# Design review: a minibinder against dihydrofolate reductase

The target is dihydrofolate reductase from Bacillota.

Target sequence: MNAIVAVDQKWGIGKDGCLLAAIPGDLKYFKKMTMGKVIVMGRATFDTLPGKRPLPGRTNIVLSRDPEFQPDCTVCRSMEELYKELEQYDQEDIYIIGGQSVYNIMLDCCKRILITKIDQTCVADCHFPNLDLQQDWELVNEGEQYEEAGISYRFTEYKRREK

Starting binder: SREALKARIDALVKKLRDQFEEGGASEMDFFKLASRVGFLRLQKNKERVASKLDKLEKALKDHPEPTKEGAKRVTEAMNRVLNQ

Co-folded model of the target and the binder:
């Protein structure tokens, strides 16, 4: 399966349940890459979505143990429910979209990670593992640099090294 | 059969949950290991899944202690199998 994430220069991904920066070009890229796909997220990430509603045009799956949490999308209340729910989809169509706990749990199940590298250093309390320090991950694509409102960024792709 | 492999995966994840909970082991460590074992359901090669399950079931049998040490040992053994 895949993960998709935007990181700052220190691999920060958010603070207090909010994204570090809202870059329109990155939001467009996220939509392009996930449209028609399966997106898997934690409760905190779901609560950052516009209107606290499922993203349109995608199969939304939220991992939450809270029995009172009943969004208009699929909720899995355990890992057992999650992996059974996901078996109906092709792994290439599954995207882990956060937050930190969900990335931490599922990173070892991912084969491909799409990382938007934002050339900023922000105050963050959530981080993504630095894949440049991981022997199991290889940078396989590094896109052109974009600039928007004084913020530089680029799209990158990492793949897990196979044995 | 694929249904038999799914039943073995489910049974293994349940045994891991019981061992970790009874032993007071880390819930996050259980989630990480259980996700790797559970997602074998998504693998298409039945023979490879069956071979891994044989080794994973043996790893649990070899480290059955419902303790933090038992959970650590089973995690290390299963991760070696799953990293192949």
């Amino acid at each position: 399966m895949n993960a998709i994430v935007a990181v700052d220069q220190k691999w920060g991904i958010g603070k207090d349940g909010c994204l570090l920066a809202a870059i329109p070009g990155d939001l467009k890229y996220f939509k392009k890459m996930t449209m028609g796909k399966v997106i898997v997220m934690g409760r905190a990430t779901f609560d950052t979505l516009p209107g606290k509603r499922p993203l349109p045009g995608r199969t939304n799956i939220v991992l939450s143990r809270d029995p009172e949490f009943q969004p208009d999308c699929t909720v899995c209340r355990s890992m057992e429910e999650l992996y059974k729910e996901l078996e109906q989809y092709d792994q290439e169509d599954i995207y882990i979209i956060g937050g930190q706990s969900v990335y931490n749990i599922m990173l070892d199940c991912c084969k491909r990670i799409l990382i938007t590298k934002i050339d900023q250093t922000c105050v963050a309390d959530c981080h993504f593992p630095n894949l440049d320090l991981q022997q199991d991950w290889e940078l396989v694509n590094e896109g052109e640099q974009y600039e928007e409102a004084g913020i530089s960024y680029r799209f990158t792709e990492y793949k897990r090294r196979e044995k | 059969s694929r249904e038999a492999l799914k039943a073995r995966i489910d049974a293994l994840v349940k045994k891991l949950r019981d061992q970790f909970e009874e032993g007071g082991a880390s819930e996050m460590d259980f989630f990480k290991l259980a996700s790797r074992v559970g997602f074998l359901r998504l693998q298409k090669n039945k023979e490879r899944v069956a071979s891994k399950l044989d080794k994973l079931e043996k790893a649990l049998k070899d480290h059955p202690e419902p303790t933090k040490e038992g959970a650590k040992r089973v995690t290390e053994a299963m991760n070696r199998v799953l990293n192949q």

All structures and effects on binding described here are computer predictions, not laboratory measurements.

## Contacts along the target's helices

Round 1 makes two swaps, V13A and L42K, and scores far below the template, the running best design. The variant cannot be placed reliably on the target. In the template, binder Val13 (helix 1) rests against target Glu80 and Tyr83, while Leu42 (helix 2) meets target Glu87 and Gln91. Shrinking one hydrophobic side chain and charging the other plausibly weakens both patches, but their effects cannot be separated.

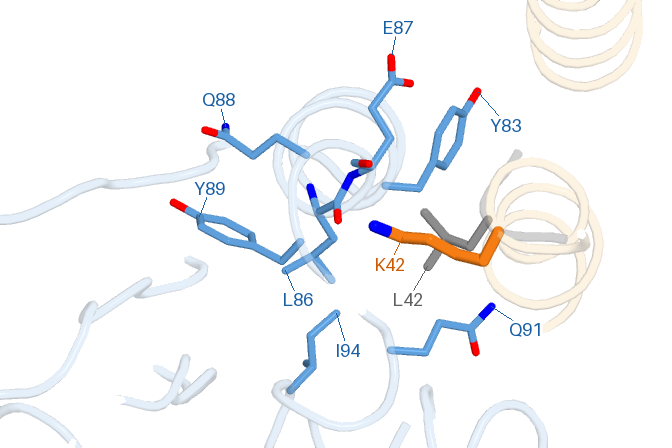
L42K laid onto the earlier pose near target Leu86, Glu87 and Gln91, with the old side chain gray, the new one orange and target residues blue. Only one of the repeated predictions is pictured each time, with dashes for its possible hydrogen bonds; the description keeps to bonds found in a majority of the models.

With F31L in round 2, computed binding goes up. Binder Phe31, on helix 2, touches target Arg65, Met79 and Ile105; leucine keeps only the hydrophobic pair. Binder Phe39 also reaches Met79, while Ser35 loses its hydrogen bond to the target's Ile105 backbone. The smaller side chain may let the helix settle more comfortably. This variant becomes the template.

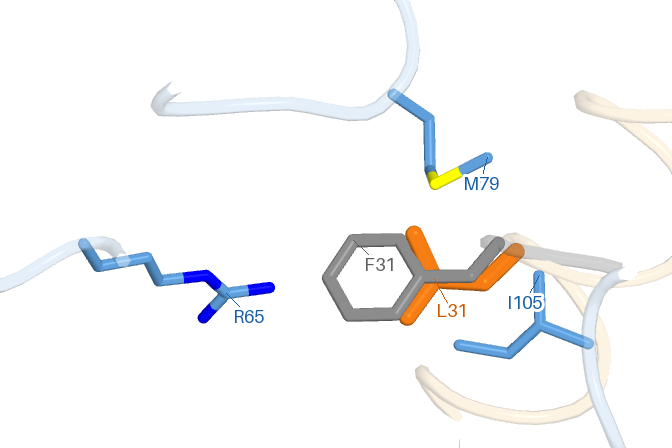
F31L with target Arg65, Met79 and Ile105.

Round 3, K32R, scores level with the template. Binder Lys32, on helix 2, lies against target Asn104. Arginine hydrogen-bonds to that residue's backbone instead, and binder Ser35 regains its bond to Ile105. The added bonds bring no net benefit, so lysine stays.

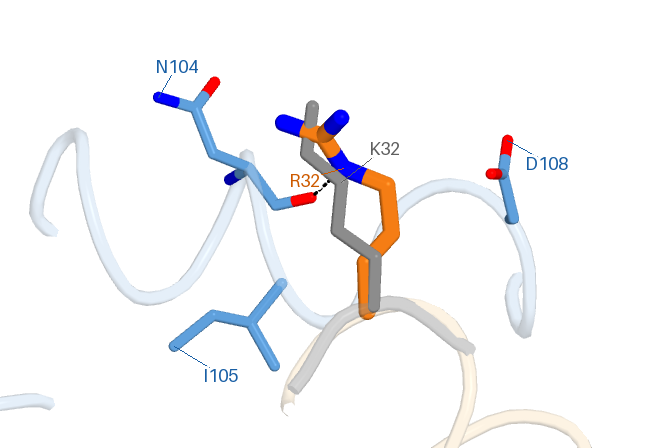
K32R with target Asn104, Ile105 and Asp108.

Round 4 pairs M28K with R41K on helix 2, and computed binding drops sharply. No dependable bound structure emerges. In the template, binder Met28 covers target Ile105, and Arg41 lies along target Tyr83 and Lys84 while forming a salt bridge with Glu87. A charge beside Ile105 could be costly, as could losing arginine's flat end beside Tyr83, but neither swap is tested alone.

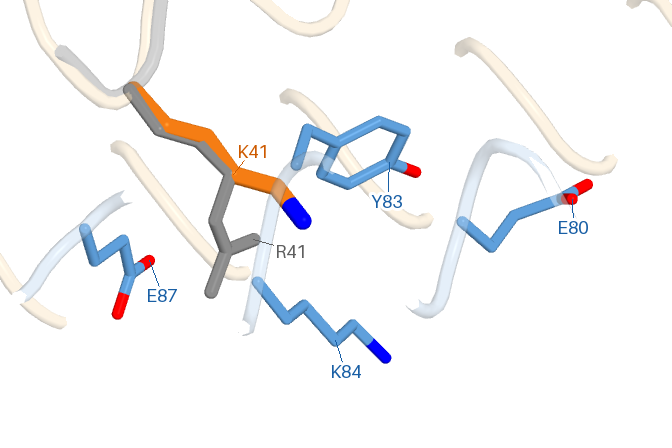
R41K laid onto the earlier pose near target Glu80, Tyr83, Lys84 and Glu87.

L42W, in round 5, leaves computed binding about where it was. Binder Leu42 touches target Leu86, Glu87 and Gln91, with a backbone hydrogen bond to the last. Tryptophan reaches the strand residues Met1 and Ile94 but gives up Glu87 and that bond. Other binder residues gain contacts, while Phe39 loses target Met79 and Leu82. There seems to be room for a large ring, with gains and losses cancelling. Leucine is retained.

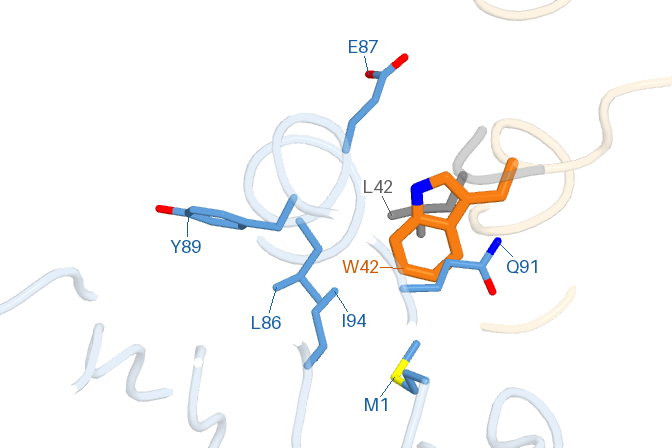
L42W with target Met1, Leu86, Gln91 and Ile94.

## The patch around target Asn104 and Ile105

Round 6 combines E21K and K32R, and scores neither above nor below the template. Binder position 21, on helix 1, makes no lasting target contact with either charge. Arg32 goes beyond lysine's contact with target Asn104, bonding to its backbone, touching Ile105 and forming a salt bridge with Asp108. Binder Val13 meanwhile loses target Tyr83. Neither swap is kept.

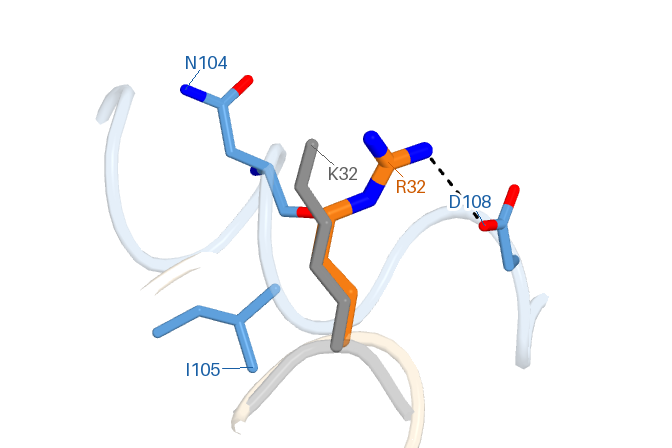
K32R with target Asn104, Ile105 and Asp108.

In round 7, K32T sends computed binding far down. Where binder Lys32 rests on target Asn104, threonine only grazes Asn104, Ile105 and Asp108. Binder Ser35 recovers its bond to Ile105, and Phe39 loses target Leu82. Since arginine is tolerated, the likely need is a long, positive side chain near acidic Asp108. Threonine's branched shape also suits helices poorly.

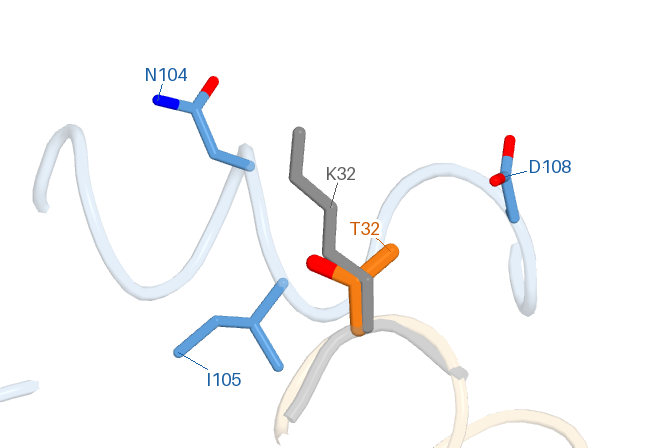
K32T with target Asn104, Ile105 and Asp108.

The L31W variant of round 8 scores below the template. Binder Leu31 sits against target Met79 and Ile105; tryptophan keeps Ile105 but trades Met79 for Leu63 and Arg65. Binder Phe39 also loses Met79, and new hydrogen bonds from Asp10 and Ser35 do not compensate. Leucine outscores both aromatic residues tried, suggesting that this site prefers a compact hydrophobic group.

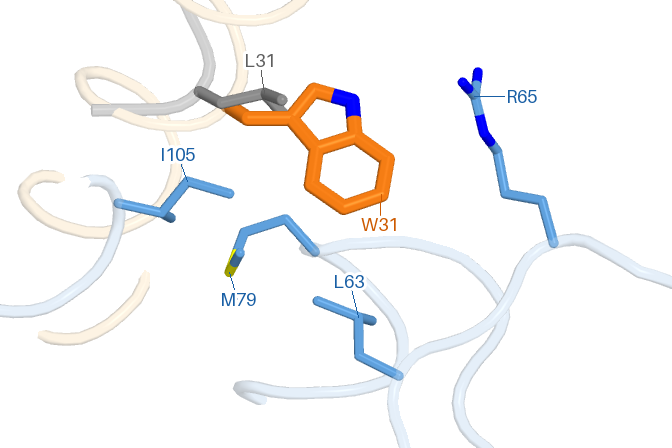
L31W with target Leu63, Arg65, Met79 and Ile105.

## The surface around target Tyr83

Round 9 introduces G38L and R41F on helix 2, and computed binding rises steeply. Binder Gly38 hardly reaches target Tyr83, whereas leucine fits against Met79, Glu80 and Tyr83. Phe41 keeps arginine's contacts with target Tyr83 and Lys84, without the salt bridge to Glu87. Binder Ser35 now hydrogen-bonds to both Tyr83 and the Ile105 backbone, although Val13 loses Tyr83, and Leu31 and Phe39 lose Met79.

Filling the space beside glycine and surrounding the tyrosine with nonpolar groups plausibly explains the gain, and leucine also favors a helix more than glycine does. Neither swap can be credited alone. Both enter the template.

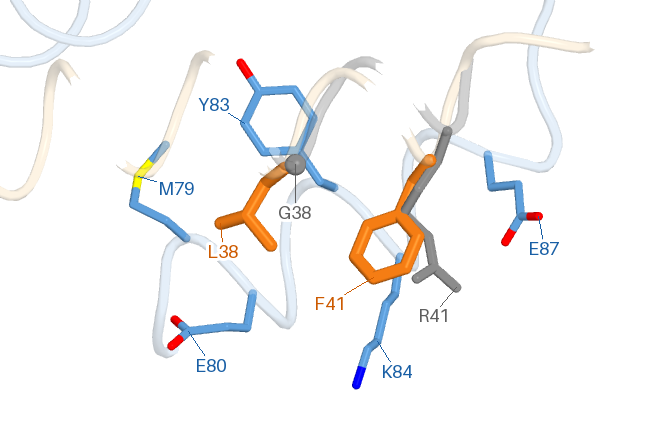
G38L and R41F with target Met79, Glu80, Tyr83, Lys84 and Glu87.

## The polar rim and outlying positions

Round 10 applies K32R to this template, and computed binding holds steady. Binder residue 32 exchanges its contact with target Asn104 for a salt bridge to Asp108. The two long, positive side chains seem interchangeable, and lysine remains.

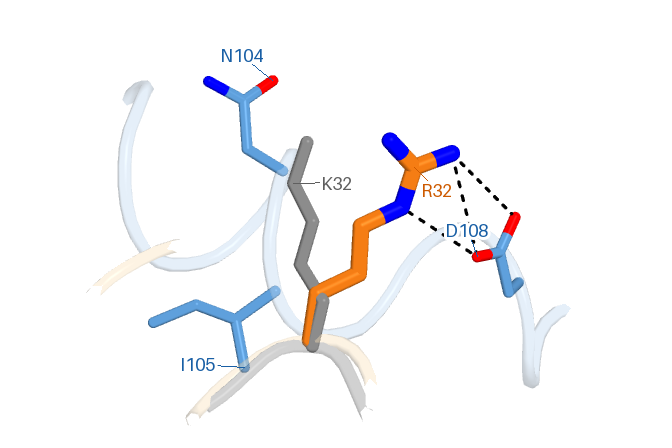
K32R with target Asn104, Ile105 and Asp108.

D10Q, in round 11, scores on a par with the template and is not adopted. Binder Asp10, on helix 1, forms a salt bridge with target Lys84. Glutamine touches the same lysine without a charge, and binder Leu42 picks up target Glu87. The bridge appears dispensable, perhaps because water competes for these charges.

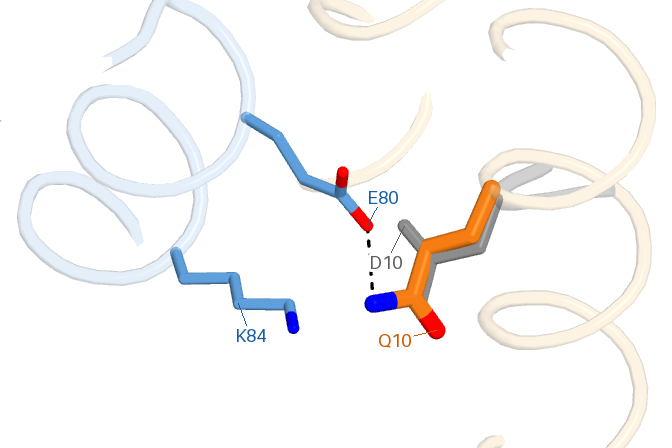
D10Q with target Glu80 and Lys84.

Computed binding is essentially unchanged by F30Y in round 12. Binder Phe30, on helix 2, has no regular partner on the target, and tyrosine only brushes target Glu80. The added hydroxyl seems too peripheral to matter, so phenylalanine stays.

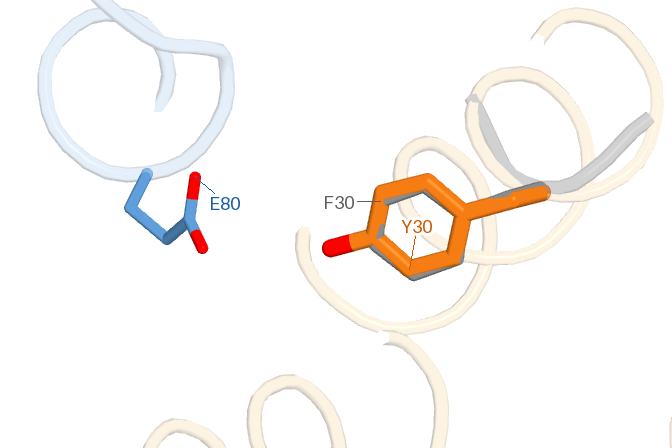
F30Y with target Glu80.

Round 13 tries R17K and scores about the same as the template. Binder Arg17, on helix 1, forms a salt bridge with target Glu80, while lysine holds no persistent contact. This bridge also looks optional, at least while the positive charge remains. The swap is dropped.

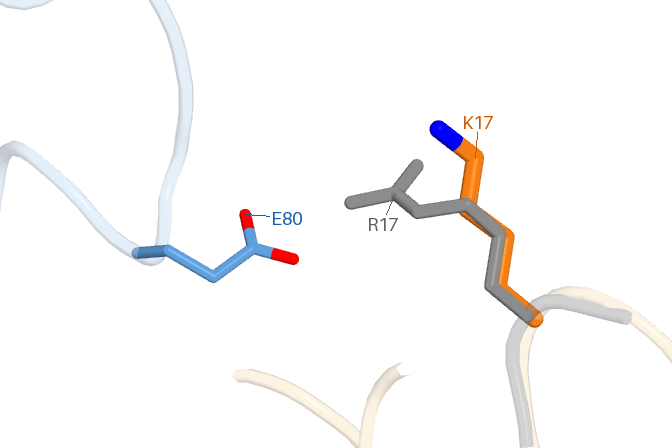
R17K with target Glu80.

In round 14, R17M and R36W together score far below the template. The prediction gives no trustworthy binding position. In the template, binder Arg17 pairs with target Glu80, and Arg36 (helix 2) lies against target Asp108. Both swaps remove a positive charge beside an acidic residue. Round 13 casts some suspicion on the bulky Trp36, but lysine there preserved a charge that methionine lacks, so the cause remains open.

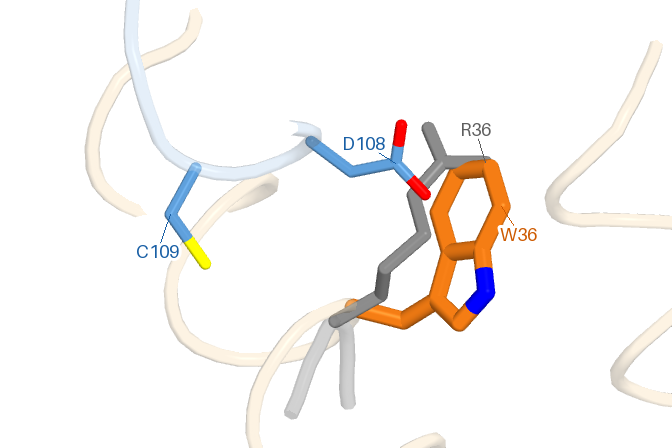
R36W with target Asp108 and Cys109.

With V74L in round 15, computed binding shows no real change. Binder position 74 is on helix 4, and neither residue engages the target. The slightly larger side chain appears to be accommodated, and the template keeps valine.

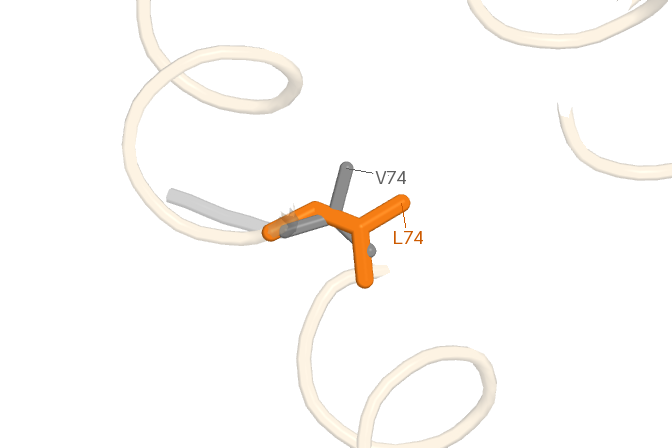
V74L, with no target residue close enough to be drawn.

Round 16 brings K6N and K32Y, and computed binding goes down by a wide margin. Binder Lys6, on helix 1, forms a salt bridge with target Glu87, which asparagine scarcely reaches. Tyr32 only skims target Asn104 and Ile105, where lysine rested on Asn104. Binder Leu42 gains target Glu87 to no avail. The result agrees with round 7 in suggesting that position 32 needs its charge, though K6N may contribute too.

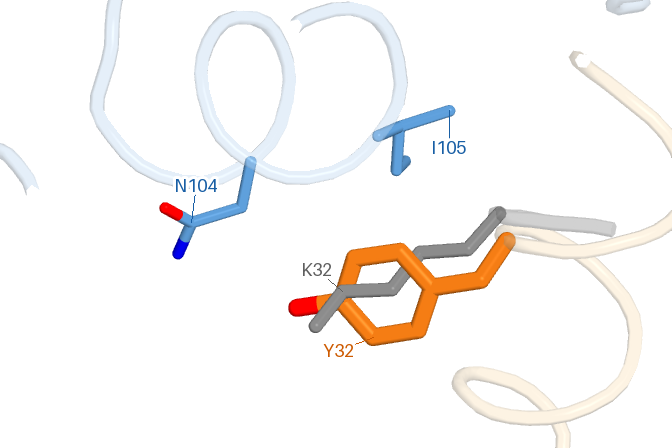
K32Y with target Asn104 and Ile105.

Round 17 joins F30Y and K32R, and scores alongside the template. As in the separate swaps, binder Tyr30 just reaches target Glu80, and Arg32 trades target Asn104 for a salt bridge with Asp108. They are as neutral together as apart, and neither is kept.

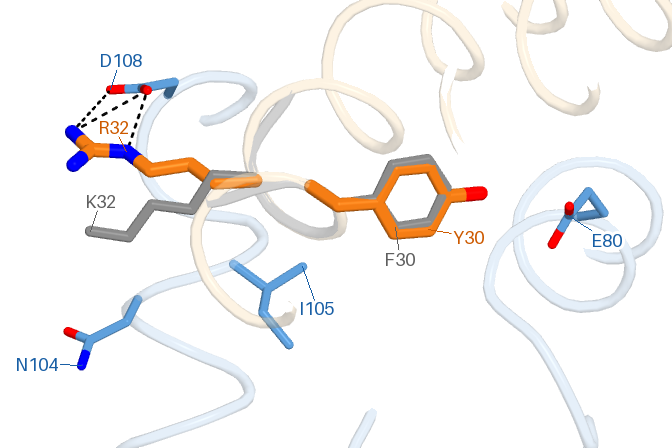
F30Y and K32R with target Glu80, Asn104, Ile105 and Asp108.

## What this target wants from a binder

The best design is the round 9 template, carrying F31L, G38L and R41F. It scores far above the start, and its interface is predicted with confidence.

Final binder: SREALKARIDALVKKLRDQFEEGGASEMDFLKLASRVLFLFLQKNKERVASKLDKLEKALKDHPEPTKEGAKRVTEAMNRVLNQ

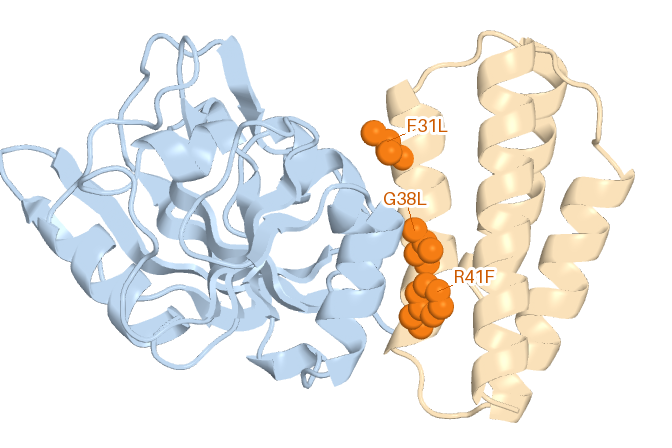
The whole final complex, with the target pale blue, the binder pale orange and side chains that differ from the start as orange spheres.

The predictions favor a largely hydrophobic face on binder helix 2. Leu38, Phe39, Phe41 and Leu42 surround target Tyr83, while Met28 and a compact Leu31 cover target Ile105. Between them, the small, polar Ser35 hydrogen-bonds to Tyr83 and the Ile105 backbone. Position 42 accepts tryptophan as well as leucine.

At the rim, the predictions favor lysine or arginine at binder position 32, near target Asn104 and Asp108. Binder Lys6 and Arg36 are prudent to keep, as are Val13 and Met28, although each was changed only as part of a pair. The salt bridges from binder positions 10 and 17 can each be lost to a conservative swap, and the swaps at 21, 30 and 74 offer nothing.

The predictions argue against aromatic bulk at binder position 31 and uncharged residues at 32 and, less certainly, against lysine at 28 or 42. They reward a close nonpolar fit around target Tyr83, while extra polar contacts alone do not raise computed binding.